A phenylalanine at the end of a helix, with aspartates and glutamates nearby, marks this site on a DUF4268 domain-containing protein from Actinomycetota. Our binder is an 81-residue helical miniprotein. The structures and binding outcomes here are all predictions, with no measured affinities behind them.

Target: MARTFYEDVSDALASFLPPGLRGYGSTISGRNLKVWFGDDPHEHYEVQALGRSKLEIGFHAEYPTEARNEAVIEVLRARRKTWRRALGADAETGRFLGRKDWRRLSEVWEGPGLDTDEAAVEAAERLARYITTLEKIRGAT

Starting binder: DDDDDDESDEELLAEIERLMRQLIENGLDPKFVERRRRVIERERARASSPEARRRALRKNKRVLARFLQRLKRFRREQRRQ

This is the structural model for those sequences.
């Protein structure tokens, strides 16, 4: 993916979010877009390339401590029925990038055409659905 | 995709601009439009033939039209909630 792809995702993203969820921080690299709320980017939403013809979209917990990341994901797993209904069967929890310590709730797109202008808009809409779904769960008191 | 579209480059560009205005009306960040214009101009300048140039313009028209459909659907759903 070129940096322009992630710039397009980033610029489209807020259009698919309710107003109260537009106050996020973000960074773009040559292979990802990260989006987070508050001051702690260790828990963030991400669109990223996973090598050739693969794109990951979803939520990451990337604290240096495995137990902390597992605790974050266990909060989400307790609400699995809720987010599976909203996000569909392709959303999964687990480890990623060969790291034993990091955790995800995300999906992987695979195949041709994942670096197209059309795919960037679709990725933005999908990322917004993760944000809207999971911020509601993570913000419930 | 049968080319039964007789649109000139000028007609395609005008339709692209119309779609961009509608996207902004529906809440798209204007920075997307600015970046998209630069991409379109680069693709036009690098096109190897008039046919390649029209294909690039038709692609951009299709991308923006689909984006607008998705954004309008999202806004309708927001109004219901």
């Amino acid at each position: 993916m070129a940096r322009t792809f992630y710039e397009d995702v980033s610029d489209a993203l807020a259009s698919f979010l309710p107003p109260g969820l537009r106050g996020y921080g973000s960074t773009i690299s040559g292979r990802n877009l990260k989006v987070w709320f508050g001051d702690d980017p260790h828990e963030h939403y991400e669109v990223q390339a996973l090598g050739r013809s693969k794109l990951e979209i979803g939520f990451h917990a990337e604290y240096p401590t495995e137990a902390r990341n597992e605790a974050v994901i266990e909060v989400l797993r307790a609400r699995r029925k809720t987010w599976r209904r909203a996000l569909g069967a392709d959303a999964e929890t687990g480890r990623f990038l060969g790291r034993k310590d990091w955790r995800r709730l995300s999906e992987v797109w695979e195949g041709p055409g994942l670096d197209t202008d059309e795919a960037a808009v679709e990725a933005a809409e999908r990322l917004a659905r993760y944000i809207t779904t999971l911020e509601k769960i993570r913000g419930a008191t | 995709d049968d080319d039964d579209d007789d649109e000139s480059d000028e007609e395609l560009l005008a339709e692209i601009e119309r779609l961009m205005r509608q996207l902004i009306e529906n809440g798209l960040d204007p920075k997307f439009v600015e970046r998209r214009r630069r991409v379109i101009e680069r693709e036009r300048a690098r096109a190897s033939s008039p046919e390649a140039r029209r294909r690039a313009l038709r692609k951009n028209k299709r991308v923006l039209a689909r984006f607008l459909q998705r954004l309008k659907r999202f806004r309708r759903e927001q109004r219901r909630q």

The binder initially sets Phe67, Leu71 and Phe74 of helix 3 around target Phe16, while Phe32, Arg35 and Arg36 of helix 2 meet the neighboring acidic surface. Mutations are always in the binder, and each candidate is compared with the parent, the best design so far.

## Candidate 1

V39A + A56V is far inferior by the score. Neither position, in helices 2 and 3 respectively, holds a steady target contact before or after. Binder Arg35 stops packing on target Glu7, but the contacts leave so large a drop unexplained.

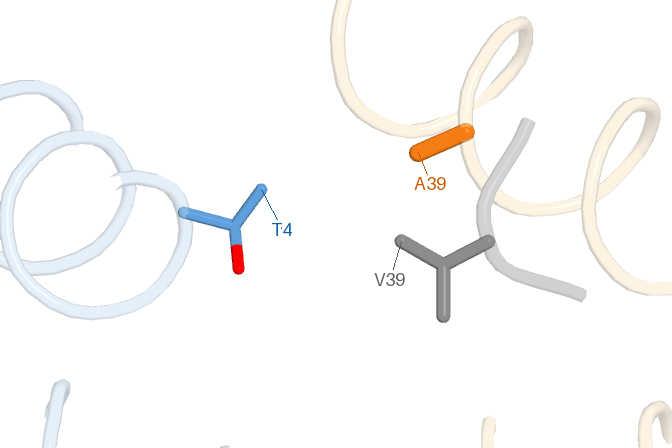
V39A near target Thr4, with the old side chain gray, the new one orange and the target blue. Here and below, any dashes link polar atoms that lie close in one sampled model; only those that persist from model to model count as bonds in the text.

## Candidate 2

V63A + F67M raises predicted affinity and becomes the parent. In helix 3, Val63 packed on target Asp117 and Glu118, whereas alanine only grazes Glu118. Met67 takes up both residues, keeping Phe67's contact with target Val121 but leaving Ala12 and Phe16. Flexible methionine may fill room that valine vacates, though neither mutation can be credited alone.

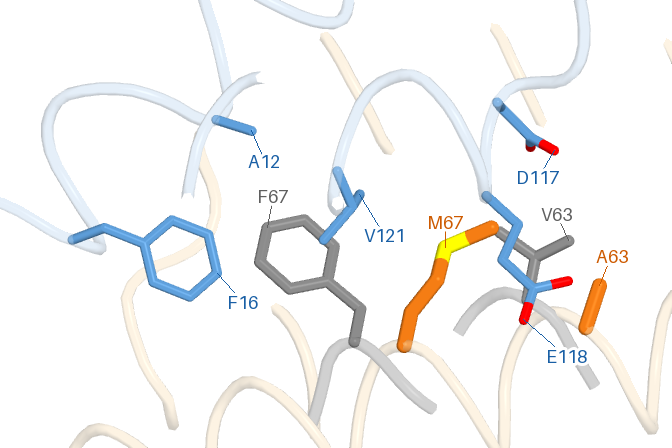
F67M and V63A with target Ala12, Phe16, Asp117, Glu118 and Val121.

## Candidate 3

With L28R + R36K, predicted affinity falls sharply, and no reliable pose emerges. Leu28, in the loop before helix 2, packed on target Ala12, and Arg36 formed a salt bridge with target Asp117. Arginine may suit that nonpolar contact poorly, and lysine keeps the charge but has less reach.

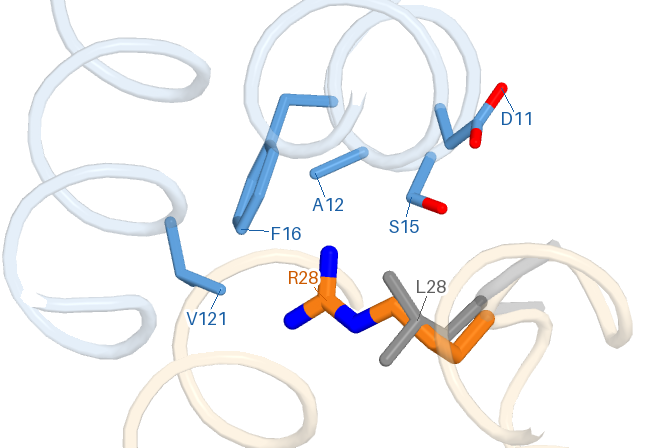
L28R, overlaid on the parent's pose, with target Asp11, Ala12, Ser15, Phe16 and Val121.

## Candidate 4

D29R + E77R is superior by the score and is carried forward. Loop residue Asp29 placed a negative charge beside target Asp11; Arg29 still packs there and adds a backbone-to-backbone hydrogen bond. In helix 3, Glu77 had no lasting partner, while Arg77 forms a salt bridge with target Glu125. Both reversals plausibly suit this acidic surface, although binder Lys31 loses its hold on Asp11.

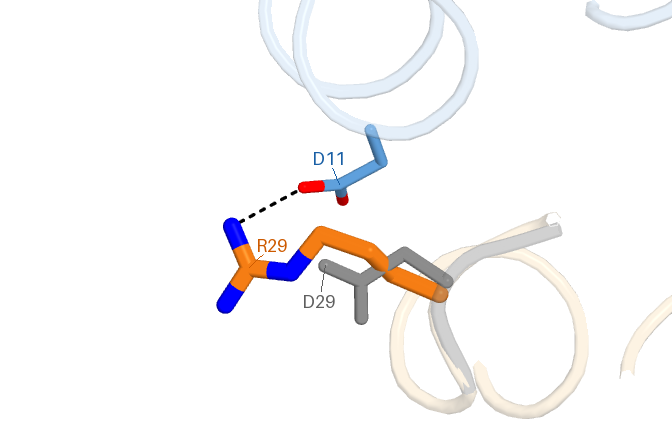
D29R beside target Asp11.

## Candidate 5

L28M + R36F brings a large decrease in predicted affinity. The parent's Leu28 packs on target Ala12 and hydrogen-bonds through its backbone to Ser15, and its Arg36 pairs with target Asp117. Phenylalanine cannot make that salt bridge, but the candidate's placement is too uncertain to show which mutation does the damage.

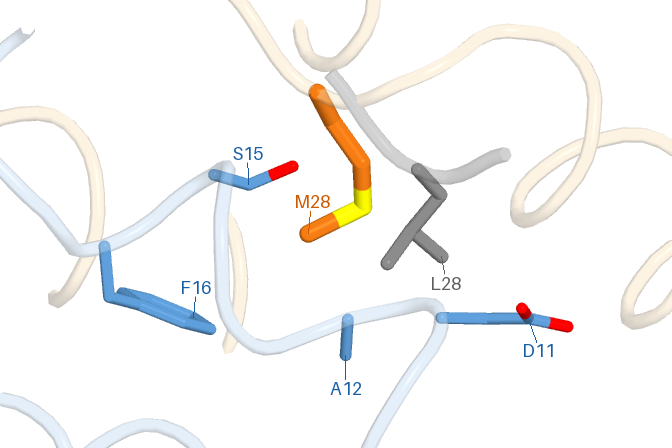
L28M with target Asp11, Ala12, Ser15 and Phe16.

## Candidate 6

R36F + I40L is markedly inferior by the score, and its pose is unresolved. Ile40 in helix 2 has no steady target contact to lose. Suspicion therefore falls on position 36, where a bulky ring replaces the charged partner of target Asp117.

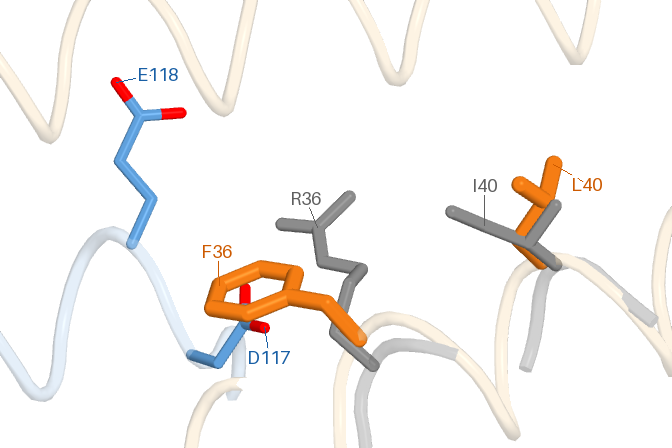
R36F and I40L, overlaid on the parent's pose, with target Asp117 and Glu118.

## Candidate 7

For R36F + R44V, predicted affinity drops steeply, again without a dependable pose. Arg44 of helix 2 does not engage the target. The recurring mutation is R36F, suggesting that this parent either needs the salt bridge to target Asp117 or lacks room for the ring.

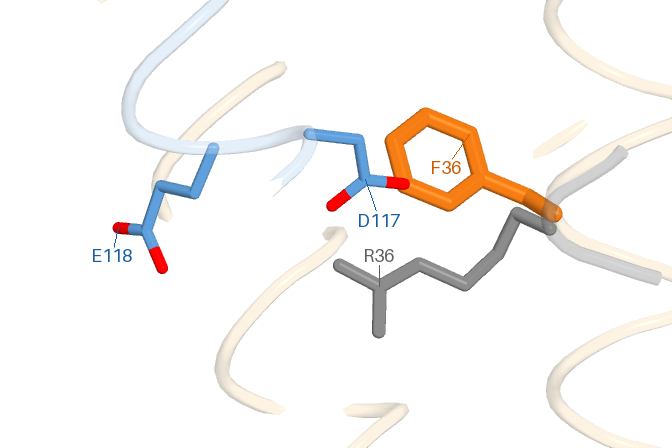
R36F, overlaid on the parent's pose, with target Asp117 and Glu118.

## Candidate 8

The score rates V39A + E43R far inferior. Neither helix 2 position steadily touches the target in either form. Binder Arg36 gains packing on target Asp117 as binder Phe32 loses it, which hardly explains the result. V39A also appears in candidate 1, so valine may support the binder's own fold.

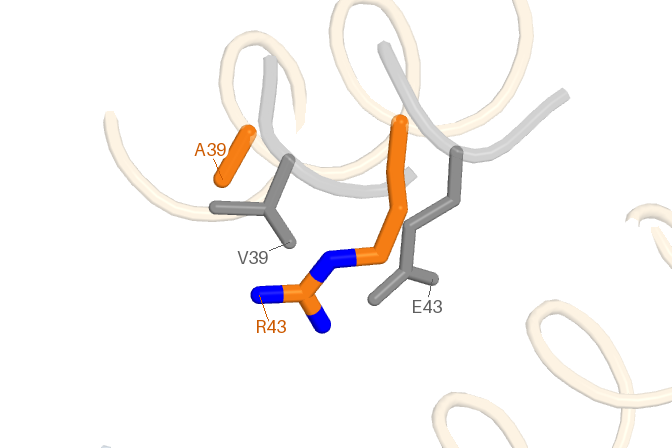
V39A and E43R, with no target residue close enough to draw.

## Candidate 9

R29Y + R36S greatly decreases predicted affinity and leaves the binding mode uncertain. Arg29 lay against target Asp11, and Arg36 paired with target Asp117. Tyrosine and serine are both neutral, so the loss of positive charge beside these aspartates is a plausible cause.

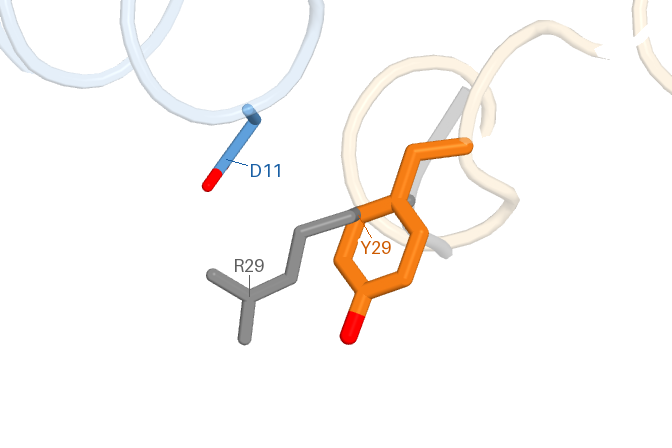
R29Y beside target Asp11.

## Candidate 10

With F32L + R36F, predicted affinity increases, giving a new parent. Phe32 spanned target Asp8, Asp11, Asp117 and Val121. The smaller Leu32 covers Asp8, Asp11 and Ala12, while Phe36 gives up arginine's salt bridge and packs on Asp117 and Val121.

Positions 32 and 36 lie a helical turn apart. Every earlier R36F candidate kept Phe32, so we can infer that the rings crowded each other and that leucine makes room. Elsewhere, binder Phe74 gains target Leu17, and the backbone hydrogen bonds of binder residues 28 and 29 disappear.

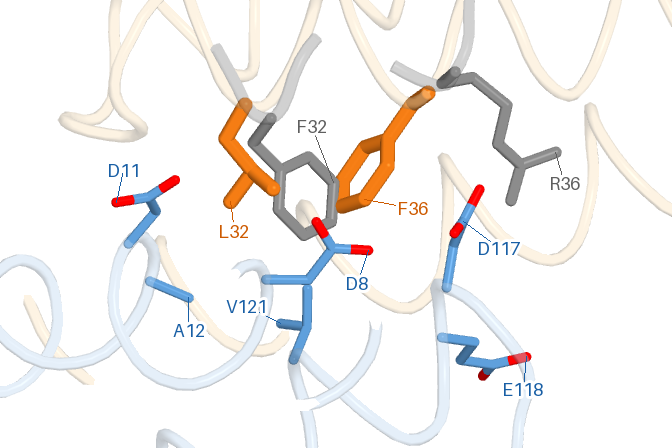
F32L and R36F with target Asp8, Asp11, Ala12, Asp117, Glu118 and Val121.

## Candidate 11

E17A + R18E leaves predicted affinity essentially unchanged, so the parent stays. Both positions belong to binder helix 1 and make no steady target contact before or after, which probably explains the tolerance.

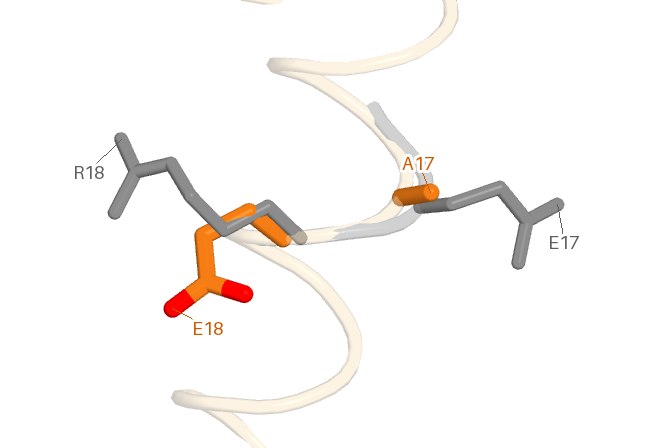
E17A and R18E, with no target residue near enough to show.

## Candidate 12

A63L + F74L proves far inferior by the score, with no trustworthy pose. In the parent, Ala63 sits against target Glu118, and Phe74 covers target Ser15, Phe16 and Leu17. Leucine could be too large for the first spot, too small for the second, or both.

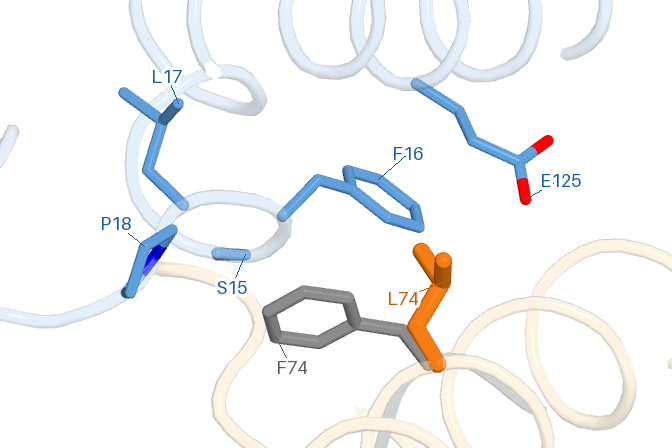
F74L, overlaid on the parent's pose, with target Ser15, Phe16, Leu17, Pro18 and Glu125.

## Candidate 13

After L32A + F74Y, predicted affinity is much lower and the complex is poorly defined. Alanine probably cannot match Leu32's packing on target Asp8, Asp11 and Ala12. Tyrosine keeps the ring that met target Ser15, Phe16 and Leu17, but adds a hydroxyl that may be awkward to bury.

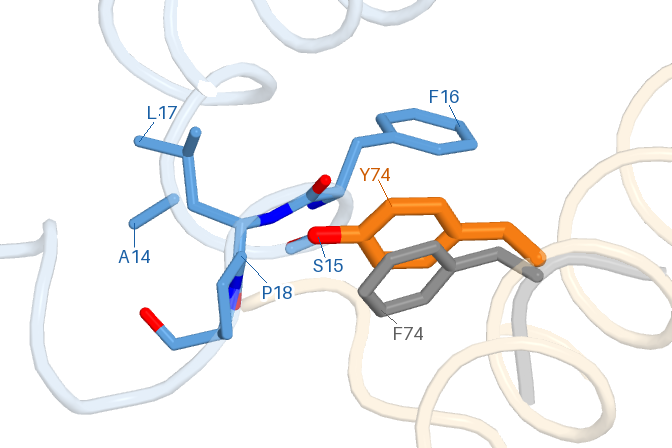
F74Y, overlaid on the parent's pose, with target Ala14, Ser15, Phe16, Leu17 and Pro18.

## Candidate 14

E7L + E43R is about level by the score and is not kept. Binder loop position 7 remains free of steady contacts. Position 43, previously unengaged, forms a salt bridge with target Asp117, but binder Phe36 and Met67 stop packing on that residue. The gain and losses may cancel.

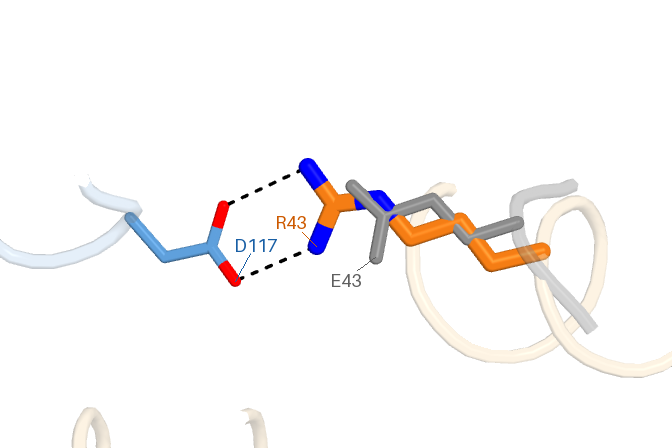
E43R with target Asp117.

## Candidate 15

I40L + A56V makes little difference to predicted affinity, and the parent stands. Neither the old nor the new side chains settle against the target. Tolerance of A56V here points further toward V39A as the problem in candidate 1, although the parents differ.

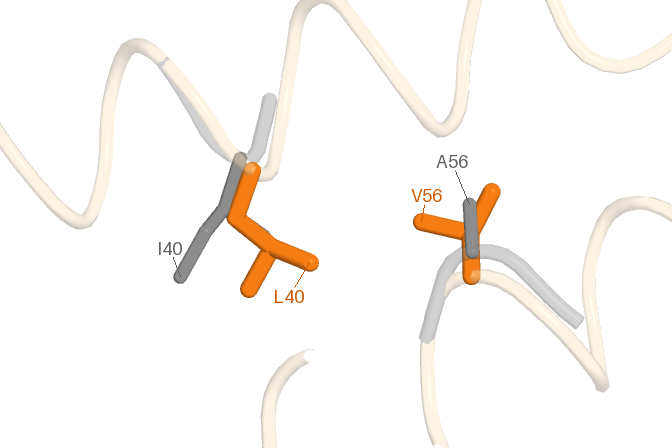
I40L and A56V, with no target residue within drawing range.

## Candidate 16

F36T + R77L causes a large fall in predicted affinity. Thr36 hydrogen-bonds to target Asp117 and packs on it, but loses the ring's contact with target Val121; binder Met67 also leaves Asp117. Leu77 removes a like-charge approach to target Arg129 without finding a partner. Lost nonpolar packing is a likely cause, though R77L may contribute.

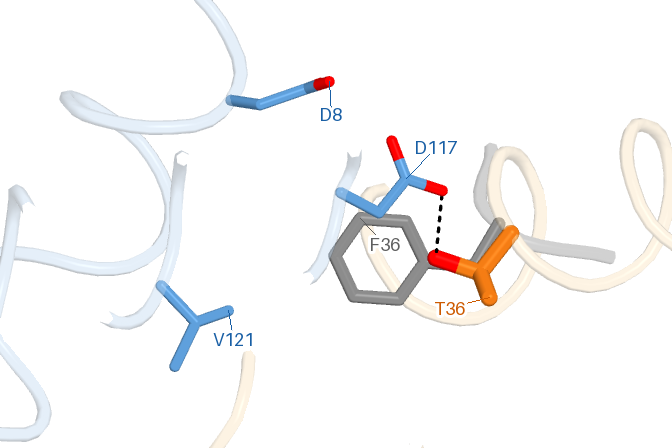
F36T with target Asp8, Asp117 and Val121.

## Candidate 17

R18E + A63V is inferior by a wide margin in the score, and cannot be placed reliably. Binder Arg18 has no steady target contact, and R18E was tolerated in candidate 11, which implicates position 63. Valine fitted in the starting design, but the repacked interface may leave room only for something as small as alanine against target Glu118.

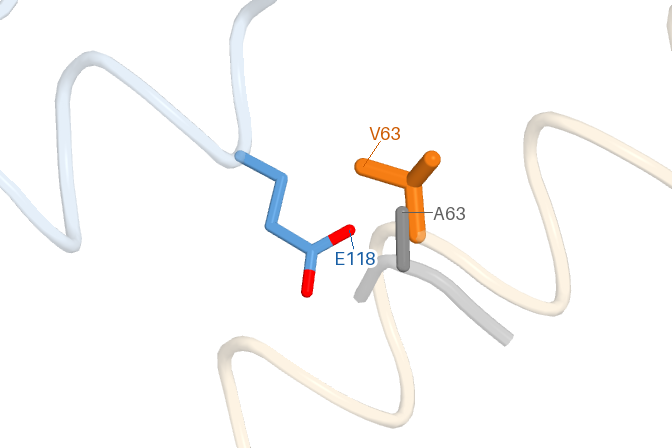
A63V, overlaid on the parent's pose, with target Glu118.

## The resulting design

Candidate 10 is the best overall, far superior to the start by the score and with a confidently modelled interface. It carries D29R + F32L + R36F + V63A + F67M + E77R.

Final binder: DDDDDDESDEELLAEIERLMRQLIENGLRPKLVERFRRVIERERARASSPEARRRALRKNKRALARMLQRLKRFRRRQRRQ

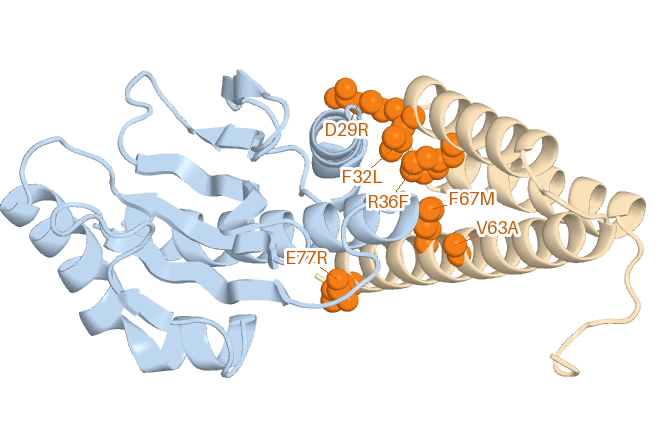
The final complex, with the target pale blue, the binder pale orange and the mutated side chains as orange spheres.

## What the target asks of a binder

The predictions favor a nonpolar center bordered by positive charge. Binder Leu71 and Phe74 cover target Phe16, Leu28 and Leu32 meet target Ala12, and Phe36 and Met67 share target Val121. Sizes appear to work in pairs: a medium aliphatic residue at 32 with a ring at 36, and a small residue at 63 with flexible methionine at 67.

Around this center, binder Arg29, Lys31 and Arg35 form salt bridges with target Asp11, and Arg35 also reaches Asp8. Binder Arg66 pairs with target Glu118, and Arg70 with Glu122 and Glu125. Arg77 is less clearly useful, since it ends up near target Arg129.

The predictions argue against an acid at 29, phenylalanines at both 32 and 36, and enlarging Ala63. Shrinking Val39 or Phe36 and replacing Leu28 or Phe74 also look risky, although each was tested only alongside another mutation. Extra polar contacts to target Asp117 bring no predicted benefit when packing is lost with them.